# A nanobody against a MarR family regulator, mutation by mutation

The target, a DNA-binding MarR family transcriptional regulator from Actinomycetes: MSTESDGPAVNEAVRTLLLLMPRLVGRAKRLPVPPALQGLDLAPRHLALLAHLEYDGPTSINELAARLEVAPTTVSLMVSELSRPGVLQRTADPADRRRRIIAIAPAYAAPIGEWLSGSASAWECVMRGLDPAERATVITALHAYEAALEQAGDQHRNAQLR

The starting nanobody: EVQLVESGGGLVQPGGSLRLSCAASGFTLRYYVMAWFRQAPGKEREFVAESFTEINTLYGASVVGRFTMSRDDSKNTVYLQMNSLRAEDTAVYYCAAGIYTDDIDDFEYWGQGTLVTVSS

Folding the sequences together gives this model.
């Protein structure tokens, strides 16, 4: 049977991904920081929060916490860290002045977009080589893995409580 | 445990100035949104100002340009400098704090208030 058209066996795919994923994360974290951001105390932990604000726009801490799947207090601390140097700002929501939203400050919109574009360009290059069904397969598999990790973590915590 | 104590209220003539203070205890101010609200007799509580950081402050429309809020995290204290006071500013002023607030109604801790009366 053909090996190239069938892809790797399950055990080979698992081994490949376990060795590759830490390396991919490391490479993404070491992408160049634009000069406008180099004097700021930005850390890799802020990347996901900034990506959500860049791609999905201004939103509340509750909504960020839900999207990042972390406690609202964790988001509040990260927002405070980014707000002190002026990267983020807390403003009234124009649609409802009682609400507060978090936005990337206008002066930092372009530099943050540039910082994020390295990963975005790499993914764009890969995805242009795939058809829509292949793209859906990749995304679905990554979501399924995320869910499986969450279930495994819950089972481990439950076993420790006994 | 957590306490907010306002001070500096009093009687002042129209056009005058007054500075309110709010001393916090039982928590570190650094990560809290601090705010001032006021309530005049027979009216709903009104948002006056909030401070997230030294450079991130929001004001209510009725006070913008006249009031300035500041914070001193090293002294665990916030201030409200009120200038060009009007009779409509007469109210009990409350200090409020929340570690996390998406809405002006989400503040967790409140002081007892300090009365400001603006009258000739």
């Amino acid at each position: 049977m053909s090996t190239e058209s069938d892809g790797p066996a399950v055990n080979e795919a698992v081994r490949t991904l376990l060795l590759l994923m830490p390396r991919l994360v490391g490479r993404a974290k070491r992408l160049p920081v634009p000069p406008a951001l180099q004097g700021l105390d930005l850390a890799p932990r802020h990347l996901a929060l900034l990506a959500h604000l860049e791609y999905d726009g201004p939103t509340s801490i509750n909504e960020l916490a839900a999207r990042l799947e972390v406690a609202p207090t964790t988001v509040s601390l990260m927002v405070s860290e980014l707000s002190r140097p002026g990267v983020l700002q807390r403003t009234a929501d124009p649609a409802d002045r009682r609400r507060r939203i978090i936005a990337i400050a206008p002066a930092y919109a372009a530099p943050i977009g540039e910082w994020l574009s390295g990963s975005a360009s790499a993914w764009e290059c890969v995805m242009r080589g795939l058809d829509p069904a292949e793209r859906a397969t990749v995304i679905t598999a990554l979501h399924a893995y995320e869910a499986a990790l969450e279930q495994a973590g819950d089972q481990h915590r439950n076993a420790q409580l006994r | 445990e957590v306490q907010l104590v306002e001070s500096g209220g009093g009687l002042v003539q129209p056009g005058g100035s007054l500075r309110l203070s709010c001393a916090a205890s039982g928590f570190t101010l650094r990560y809290y949104v601090m705010a001032w609200f006021r309530q005049a007799p027979g009216k709903e509580r009104e948002f006056v100002a909030e401070s997230f950081t030294e450079i991130n402050t929001l004001y209510g429309a009725s006070v913008v340009g006249r009031f300035t809020m500041s914070r001193d995290d090293s002294k665990n204290t916030v201030y409200l400098q009120m200038n060009s006071l009007r009779a409509e500013d007469t109210a009990v002023y409350y200090c409020a704090a929340g570690i996390y607030t998406d809405d002006i109604d989400d503040f967790e801790y409140w002081g007892q208030g300090t009365l400001v009366t603006v009258s000739s």

The site spans helical stretches of the target, at Ile61 and Asn62 and between Pro72 and Arg84, plus the neighbouring strands and loop that carry Arg90, Arg97, Arg98 and Arg100. Residues are numbered sequentially along each chain, not by an antibody scheme.

Every structure and change in binding here is computed, not measured in the lab. Each step mutates the best design so far, called the template.

## The CDR loops across the site

Step 1. With p.Glu50Tyr + p.Leu58Thr + p.Asp105Glu, predicted binding comes out far weaker than for the template. In the template, CDR2's Glu50 forms salt bridges with target Arg90 and Arg100, Leu58 rests against target Thr91 and Arg100, and CDR3's Asp105 pairs with target Arg98. The variant has no reliable pose. Losing the charge at 50 is a plausible cause, though the mutations cannot be separated.

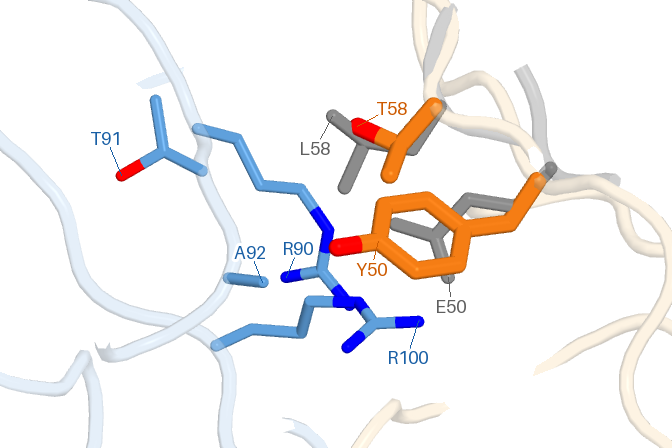
The p.Glu50Tyr and p.Leu58Thr mutations, laid onto the template's pose near target Arg90, Thr91 and Arg100, with old side chains gray, new ones orange and target residues blue. Throughout, dashed lines are the polar contacts of just the one model drawn; the text follows the consensus of the predictions, so the two can differ.

Step 2. Against the template, the p.Thr53Asp + p.Ile104Val variant loses heavily on predicted affinity. Thr53 lies against target Ser83 and Arg84, while Ile104 holds target Arg98 through packing and a hydrogen bond between backbones. An aspartate near an arginine sounds attractive, yet no convincing complex emerges.

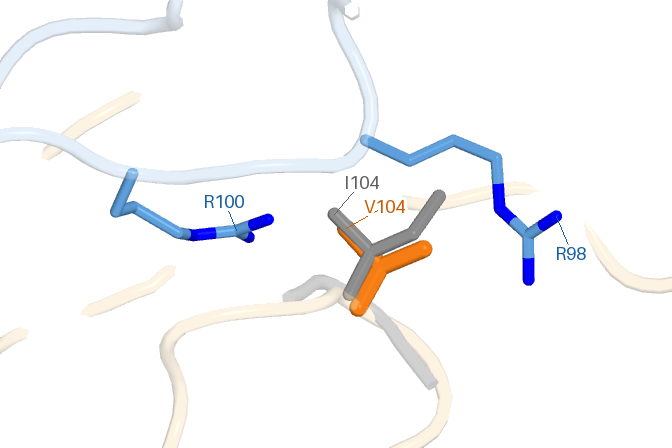
The p.Ile104Val mutation beside target Arg98 and Arg100.

Step 3. The variant assessed is p.Arg30Ser + p.Ile55Thr + p.Ile99Leu, and its modelled binding is weaker than the template's. CDR1's Arg30 packs against target Arg84 despite their like charges; serine gives that up and makes a backbone hydrogen bond to target Ser80. Position 55 loses its faint contact, while Leu99 keeps the backbone bond to target Ser76. The binder's Thr53 also leaves Arg84, and Asp102 loses its bond to target Ser60. The lost packing may outweigh any relief from repulsion.

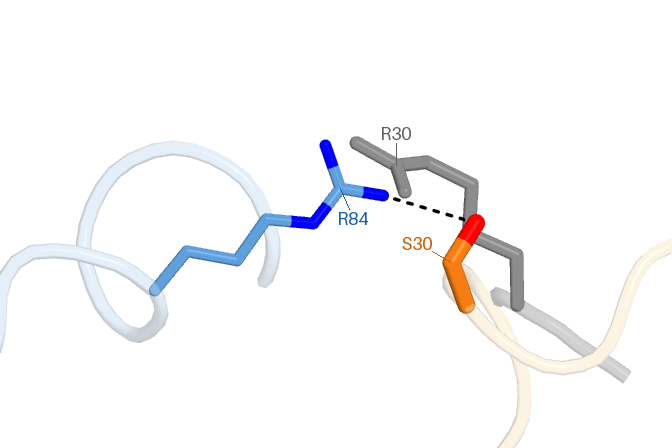
The p.Arg30Ser mutation beside target Arg84.

Step 4. Next is p.Tyr100Asp + p.Ile104Val, predicted to bind about as tightly as the template, which stays. CDR3's Tyr100 covers target Ile61 and Pro72; aspartate keeps Pro72 and adds a backbone hydrogen bond with target Asn62. Val104 retains the hold on Arg98 and also touches target Arg100, though a little packing is lost elsewhere. Since valine is tolerated here, Asp53 becomes the likelier culprit in step 2.

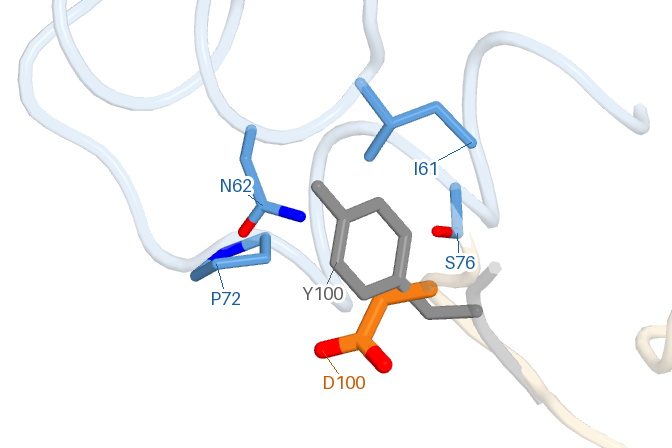
The p.Tyr100Asp mutation among target Ile61, Asn62, Pro72 and Ser76.

## Around the target's Arg90

Step 5. With p.Tyr31Asp + p.Phe52Leu + p.Asn56Val, computed binding is far weaker than for the template. Tyr31 normally leans on target Leu77, Phe52 spans target Val79, Ser80, Ser83 and Arg90, and Asn56 hydrogen-bonds to the Arg90 backbone. Both rings and the amide go at once, and with no dependable pose, the blame cannot be divided.

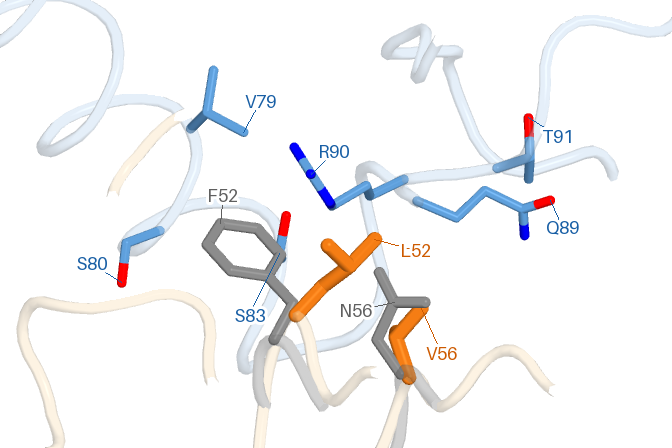
The p.Phe52Leu and p.Asn56Val mutations, laid onto the template's pose near target Val79, Ser80, Ser83 and Arg90.

Step 6. The p.Asn56Asp + p.Tyr100Asp + p.Ile104Val variant falls far behind the template on predicted affinity and finds no trustworthy pose. It differs from step 4 only at 56, which isolates that mutation in this background. Asparagine's amide can donate a hydrogen bond to a backbone carbonyl, whereas aspartate and valine cannot. That is probably what the backbone of target Arg90 needs.

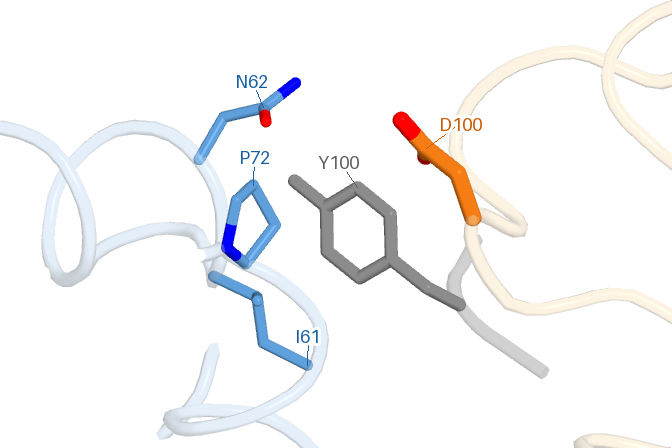
The p.Tyr100Asp mutation, laid onto the template's pose near target Ile61, Asn62 and Pro72.

Step 7. For p.Thr101Trp + p.Ile104Glu, modelled binding is much weaker than the template's. CDR3's Thr101 hydrogen-bonds to target Arg90 through both backbone and side chain, and Ile104 lies along target Arg98. Tryptophan may be too bulky, and glutamate may replace the nonpolar packing poorly, but the pose is too uncertain to tell.

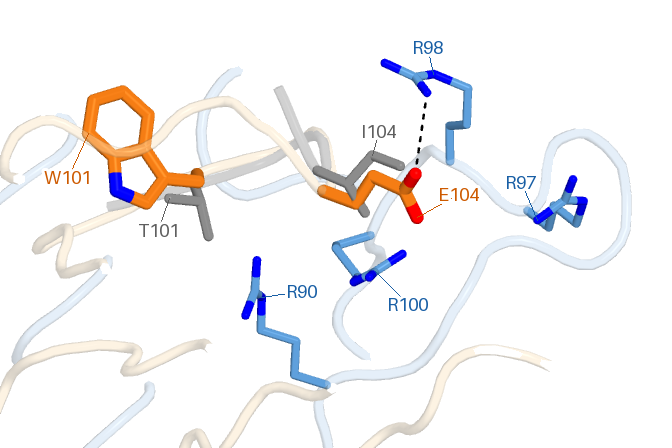
The p.Ile104Glu and p.Thr101Trp mutations near target Arg90, Arg97, Arg98 and Arg100.

## The helical face and its flanking arginines

Step 8. The p.Thr53Val + p.Asp103Ser variant is predicted to be a tighter binder than the template, and both mutations carry forward. Valine swaps threonine's hydroxyl for a methyl and keeps the packing against target Ser83 and Arg84. In CDR3, Asp103 merely rests on target Arg98, while serine hydrogen-bonds to its backbone. Either the new bond or the more nonpolar contact could account for the gain.

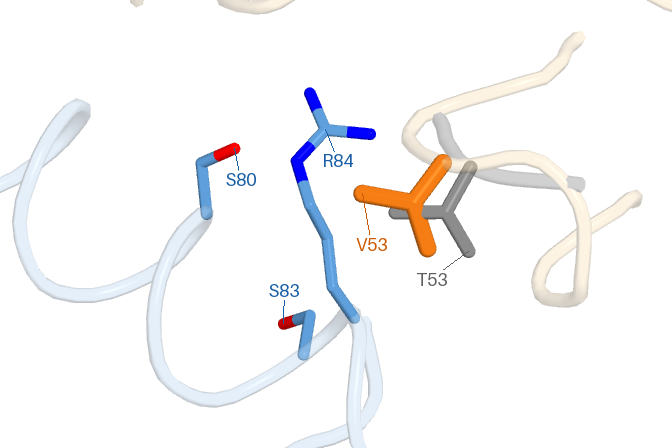
The p.Thr53Val mutation beside target Ser80, Ser83 and Arg84.

Step 9. With p.Leu58Ile + p.Tyr100Val, predicted binding comes out stronger, and this becomes the template. Ile58 keeps leucine's contacts with target Thr91 and Arg100. The binder's Tyr100, by now lying on target Pro72 and Thr73, gives way to a valine that touches both and Ile61 too. A compact nonpolar side chain may fit this patch well, although Ile58 could share the credit.

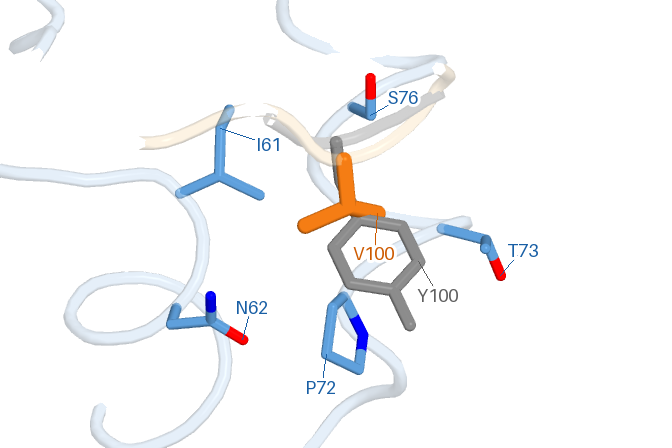
The p.Tyr100Val mutation among target Ile61, Pro72 and Thr73.

Step 10. Against the template, p.Glu50Asp + p.Thr101Tyr loses by a wide margin on computed affinity. The shorter Asp50 still forms salt bridges with target Arg90 and Arg100 but no longer packs against the latter. Tyr101 leans on both arginines and forfeits threonine's hydrogen bonds to Arg90, while the binder's Val100 slips off target Ile61. Keeping the charge pairs is apparently not enough.

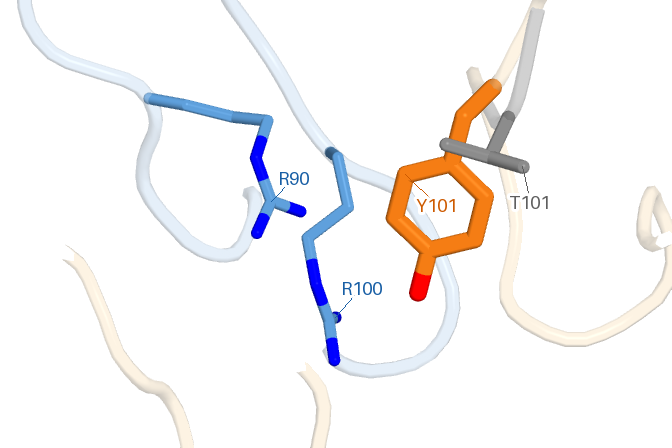
The p.Thr101Tyr mutation beside target Arg90 and Arg100.

Step 11. The p.Tyr31Gln + p.Phe52Ile variant has predicted binding on par with the template's and is not kept. Tyr31 now touches target Leu77 and Ser80; glutamine retains only Leu77. Ile52 gives up the ring's contacts with target Val79, Ser80 and Ser83, keeping Arg90, and the binder's Val100 again leaves Ile61. So much packing goes at no clear cost that neither ring seems essential.

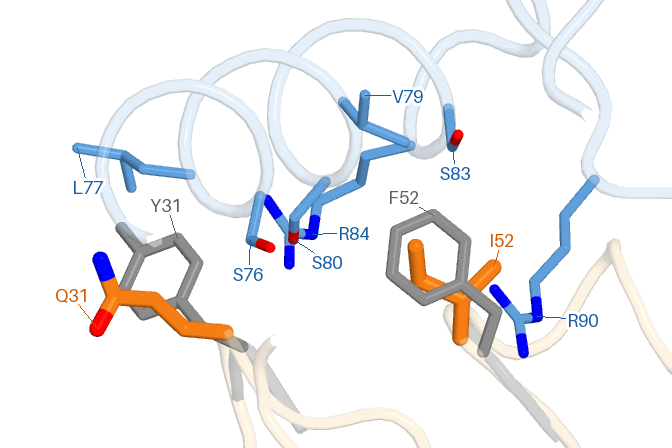
The p.Phe52Ile and p.Tyr31Gln mutations near target Leu77, Val79, Ser80, Ser83 and Arg90.

Step 12. With p.Arg30Asp + p.Val100Leu + p.Ile104Asn, the result is expected to be a far looser binder than the template. Asp30 keeps a backbone bond to target Arg84 but loses the packing and gains no salt bridge. Leu100 leaves target Pro72 and Thr73 for Ser76, Val79 and Arg90, still touching Ile61. Asn104 holds on to target Arg98 and also meets Arg100. The binder's Val33, Glu50 and Phe52 all lose packing, which suggests a shifted interface.

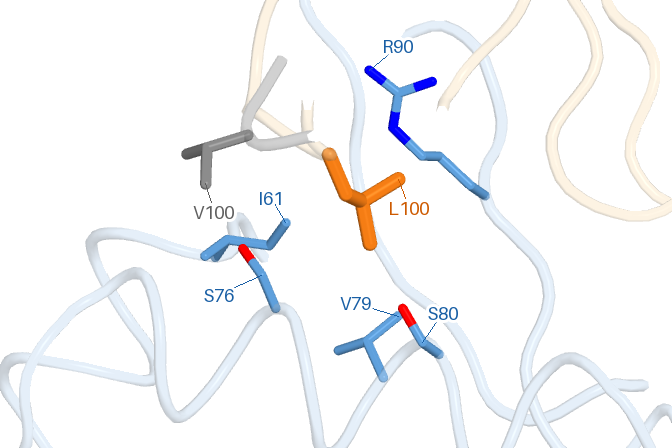
The p.Val100Leu mutation, with the old binder laid onto the new pose, near target Ile61, Ser76, Val79 and Arg90.

## CDR2 and its neighbours, from helix to strand

Step 13. With p.Ile55Leu + p.Asn56Asp + p.Ile99Lys, modelled binding is far weaker than for the template, and no credible pose appears. Ile55 only grazes target Ser83, Arg84 and Gly86, and Ile99 bonds to target Ser76 through its backbone. As in step 6, Asp56 removes the amide that binds the Arg90 backbone, though lysine's charge near an arginine-rich site may also hurt.

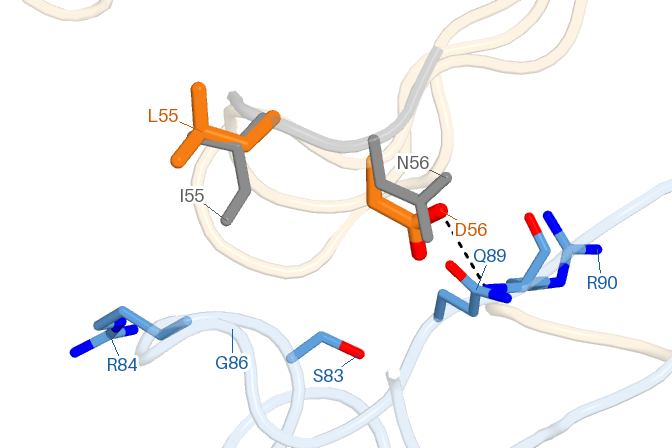
The p.Asn56Asp and p.Ile55Leu mutations near target Ser83, Arg84, Gly86 and Arg90.

Step 14. Against the template, the p.Tyr31Trp + p.Phe52Tyr variant loses on predicted affinity. Trp31 touches target Leu77 and Ser80 just as tyrosine does. Tyr52 keeps all of phenylalanine's packing and adds hydrogen bonds to the backbone of target Ser76 and Ser80. The contacts look richer, so they do not explain the loss.

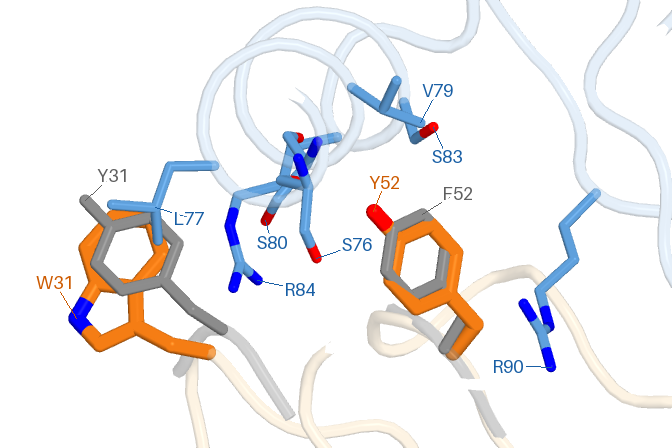
The p.Phe52Tyr and p.Tyr31Trp mutations near target Ser76, Leu77, Ser80 and Arg90.

Step 15. The variant assessed is p.Asn56Asp + p.Val100Asp, and its computed binding is far below the template's, with no reliable pose. It removes the amide facing target Arg90 and the valine lying on target Ile61, Pro72 and Thr73. Aspartate at 100 is tolerated in step 4, so suspicion falls mainly on Asp56.

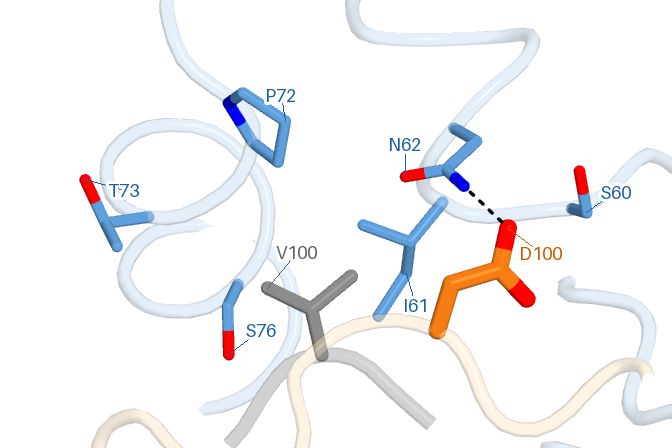
The p.Val100Asp mutation among target Ile61, Asn62, Pro72 and Thr73.

Step 16. The p.Leu29Phe + p.Phe52Ile + p.Ile99Leu variant is predicted to bind more tightly and becomes the template. CDR1's position 29 makes no lasting target contact before or after, and Ile52 again keeps only Arg90. Leu99 preserves the backbone bond to target Ser76 and adds packing on Thr73 and Ser76. The binder's Tyr31 gains a backbone bond to target Ser80, while Val100 leaves Ile61. Ile52 features in an earlier tie and Leu99 in a loss, so the benefit may depend on the combination, perhaps with Phe29 reshaping CDR1.

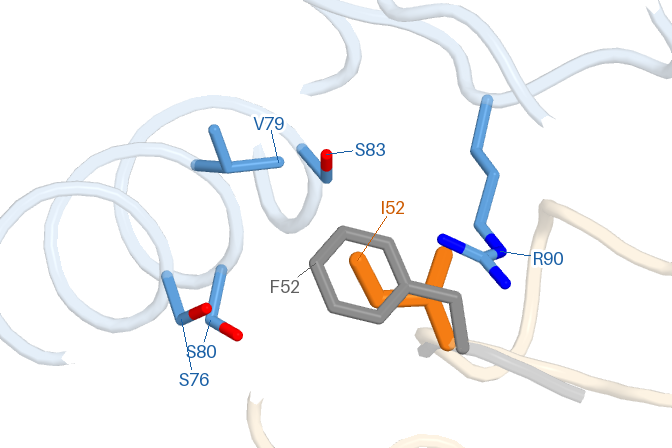
The p.Phe52Ile mutation near target Val79, Ser80, Ser83 and Arg90.

Step 17. With p.Glu50Gln + p.Ile52Leu + p.Ser103Tyr, predicted binding comes out weaker than for the template. Neutral Gln50 trades the salt bridges to target Arg90 and Arg100 for a hydrogen bond to Arg90. Leu52 moves from Arg90 to Ser80, and Tyr103 packs against target Arg98 and Arg99 without serine's backbone bond. CDR3 gains contacts elsewhere, but the binder's Val33 leaves Arg90 and Asn56 loses its bond there. A loosened grip on that arginine is a likely cause.

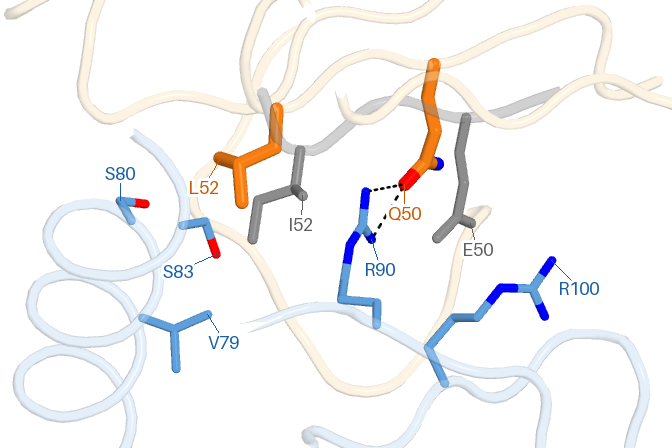
The p.Ile52Leu and p.Glu50Gln mutations near target Ser80, Arg90 and Arg100.

Step 18. Against the template, p.Ile58Glu + p.Tyr59Asn loses heavily on modelled affinity. Ile58 lies against target Arg90, Thr91 and Arg100; glutamate abandons them for a salt bridge with target Arg97. Asn59 loses tyrosine's slight touch on Arg97, and the binder's Asn56 stops packing against Arg90. The new charge pair seems a poor exchange for that packing.

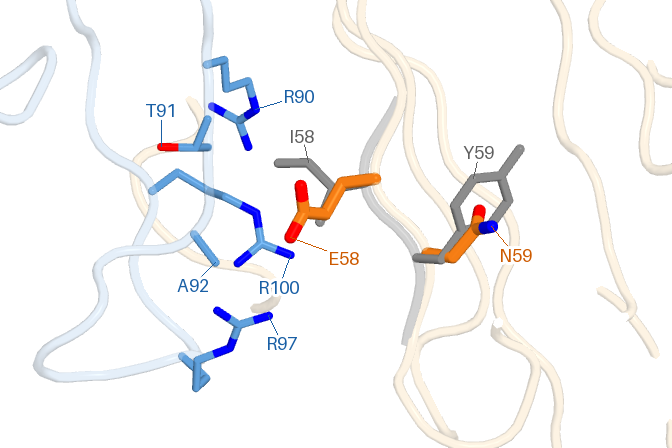
The p.Ile58Glu and p.Tyr59Asn mutations near target Arg90, Thr91, Arg97 and Arg100.

## What this target wants

The best design overall is the template from step 16, carrying p.Leu29Phe + p.Phe52Ile + p.Thr53Val + p.Leu58Ile + p.Ile99Leu + p.Tyr100Val + p.Asp103Ser. Its interface is confidently modelled, and it is predicted to bind far better than the start.

Its sequence: EVQLVESGGGLVQPGGSLRLSCAASGFTFRYYVMAWFRQAPGKEREFVAESIVEINTIYGASVVGRFTMSRDDSKNTVYLQMNSLRAEDTAVYYCAAGLVTDSIDDFEYWGQGTLVTVSS

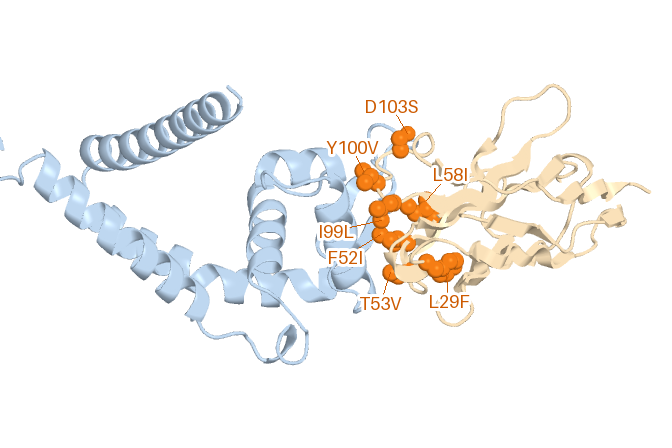
The final complex, with the target pale blue, the binder pale orange and side chains that differ from the start as orange spheres.

The predictions favor a close hold on target Arg90: glutamate at binder position 50, which also pairs with target Arg100, an amide at 56, a small hydroxyl side chain at 101, and nonpolar packing from Val33, Ile52 and Ile58. In CDR3, Asp102 bonds to target Ile61, Asn62 and Arg100, though it is never varied, while Ser103, Ile104 and Asp105 secure target Arg98.

On the helical face, they favor aliphatic side chains: Val53 against target Ser83 and Arg84, Leu99 against Thr73 and Ser76, and Val100 against Pro72 and Thr73. The binder's Tyr31 covers target Leu77 and Ser80, while its Arg30 packs against Arg84, which also pairs with the framework's Asp73. Because mutations come in groups, most single preferences remain inferences.

The predictions argue against aspartate at 56 above all, and against bulky rings at 101 or losing the charge at 50. They also discourage adding acids simply because the site is rich in arginine, since no variant with a newly acidic position improves on its template.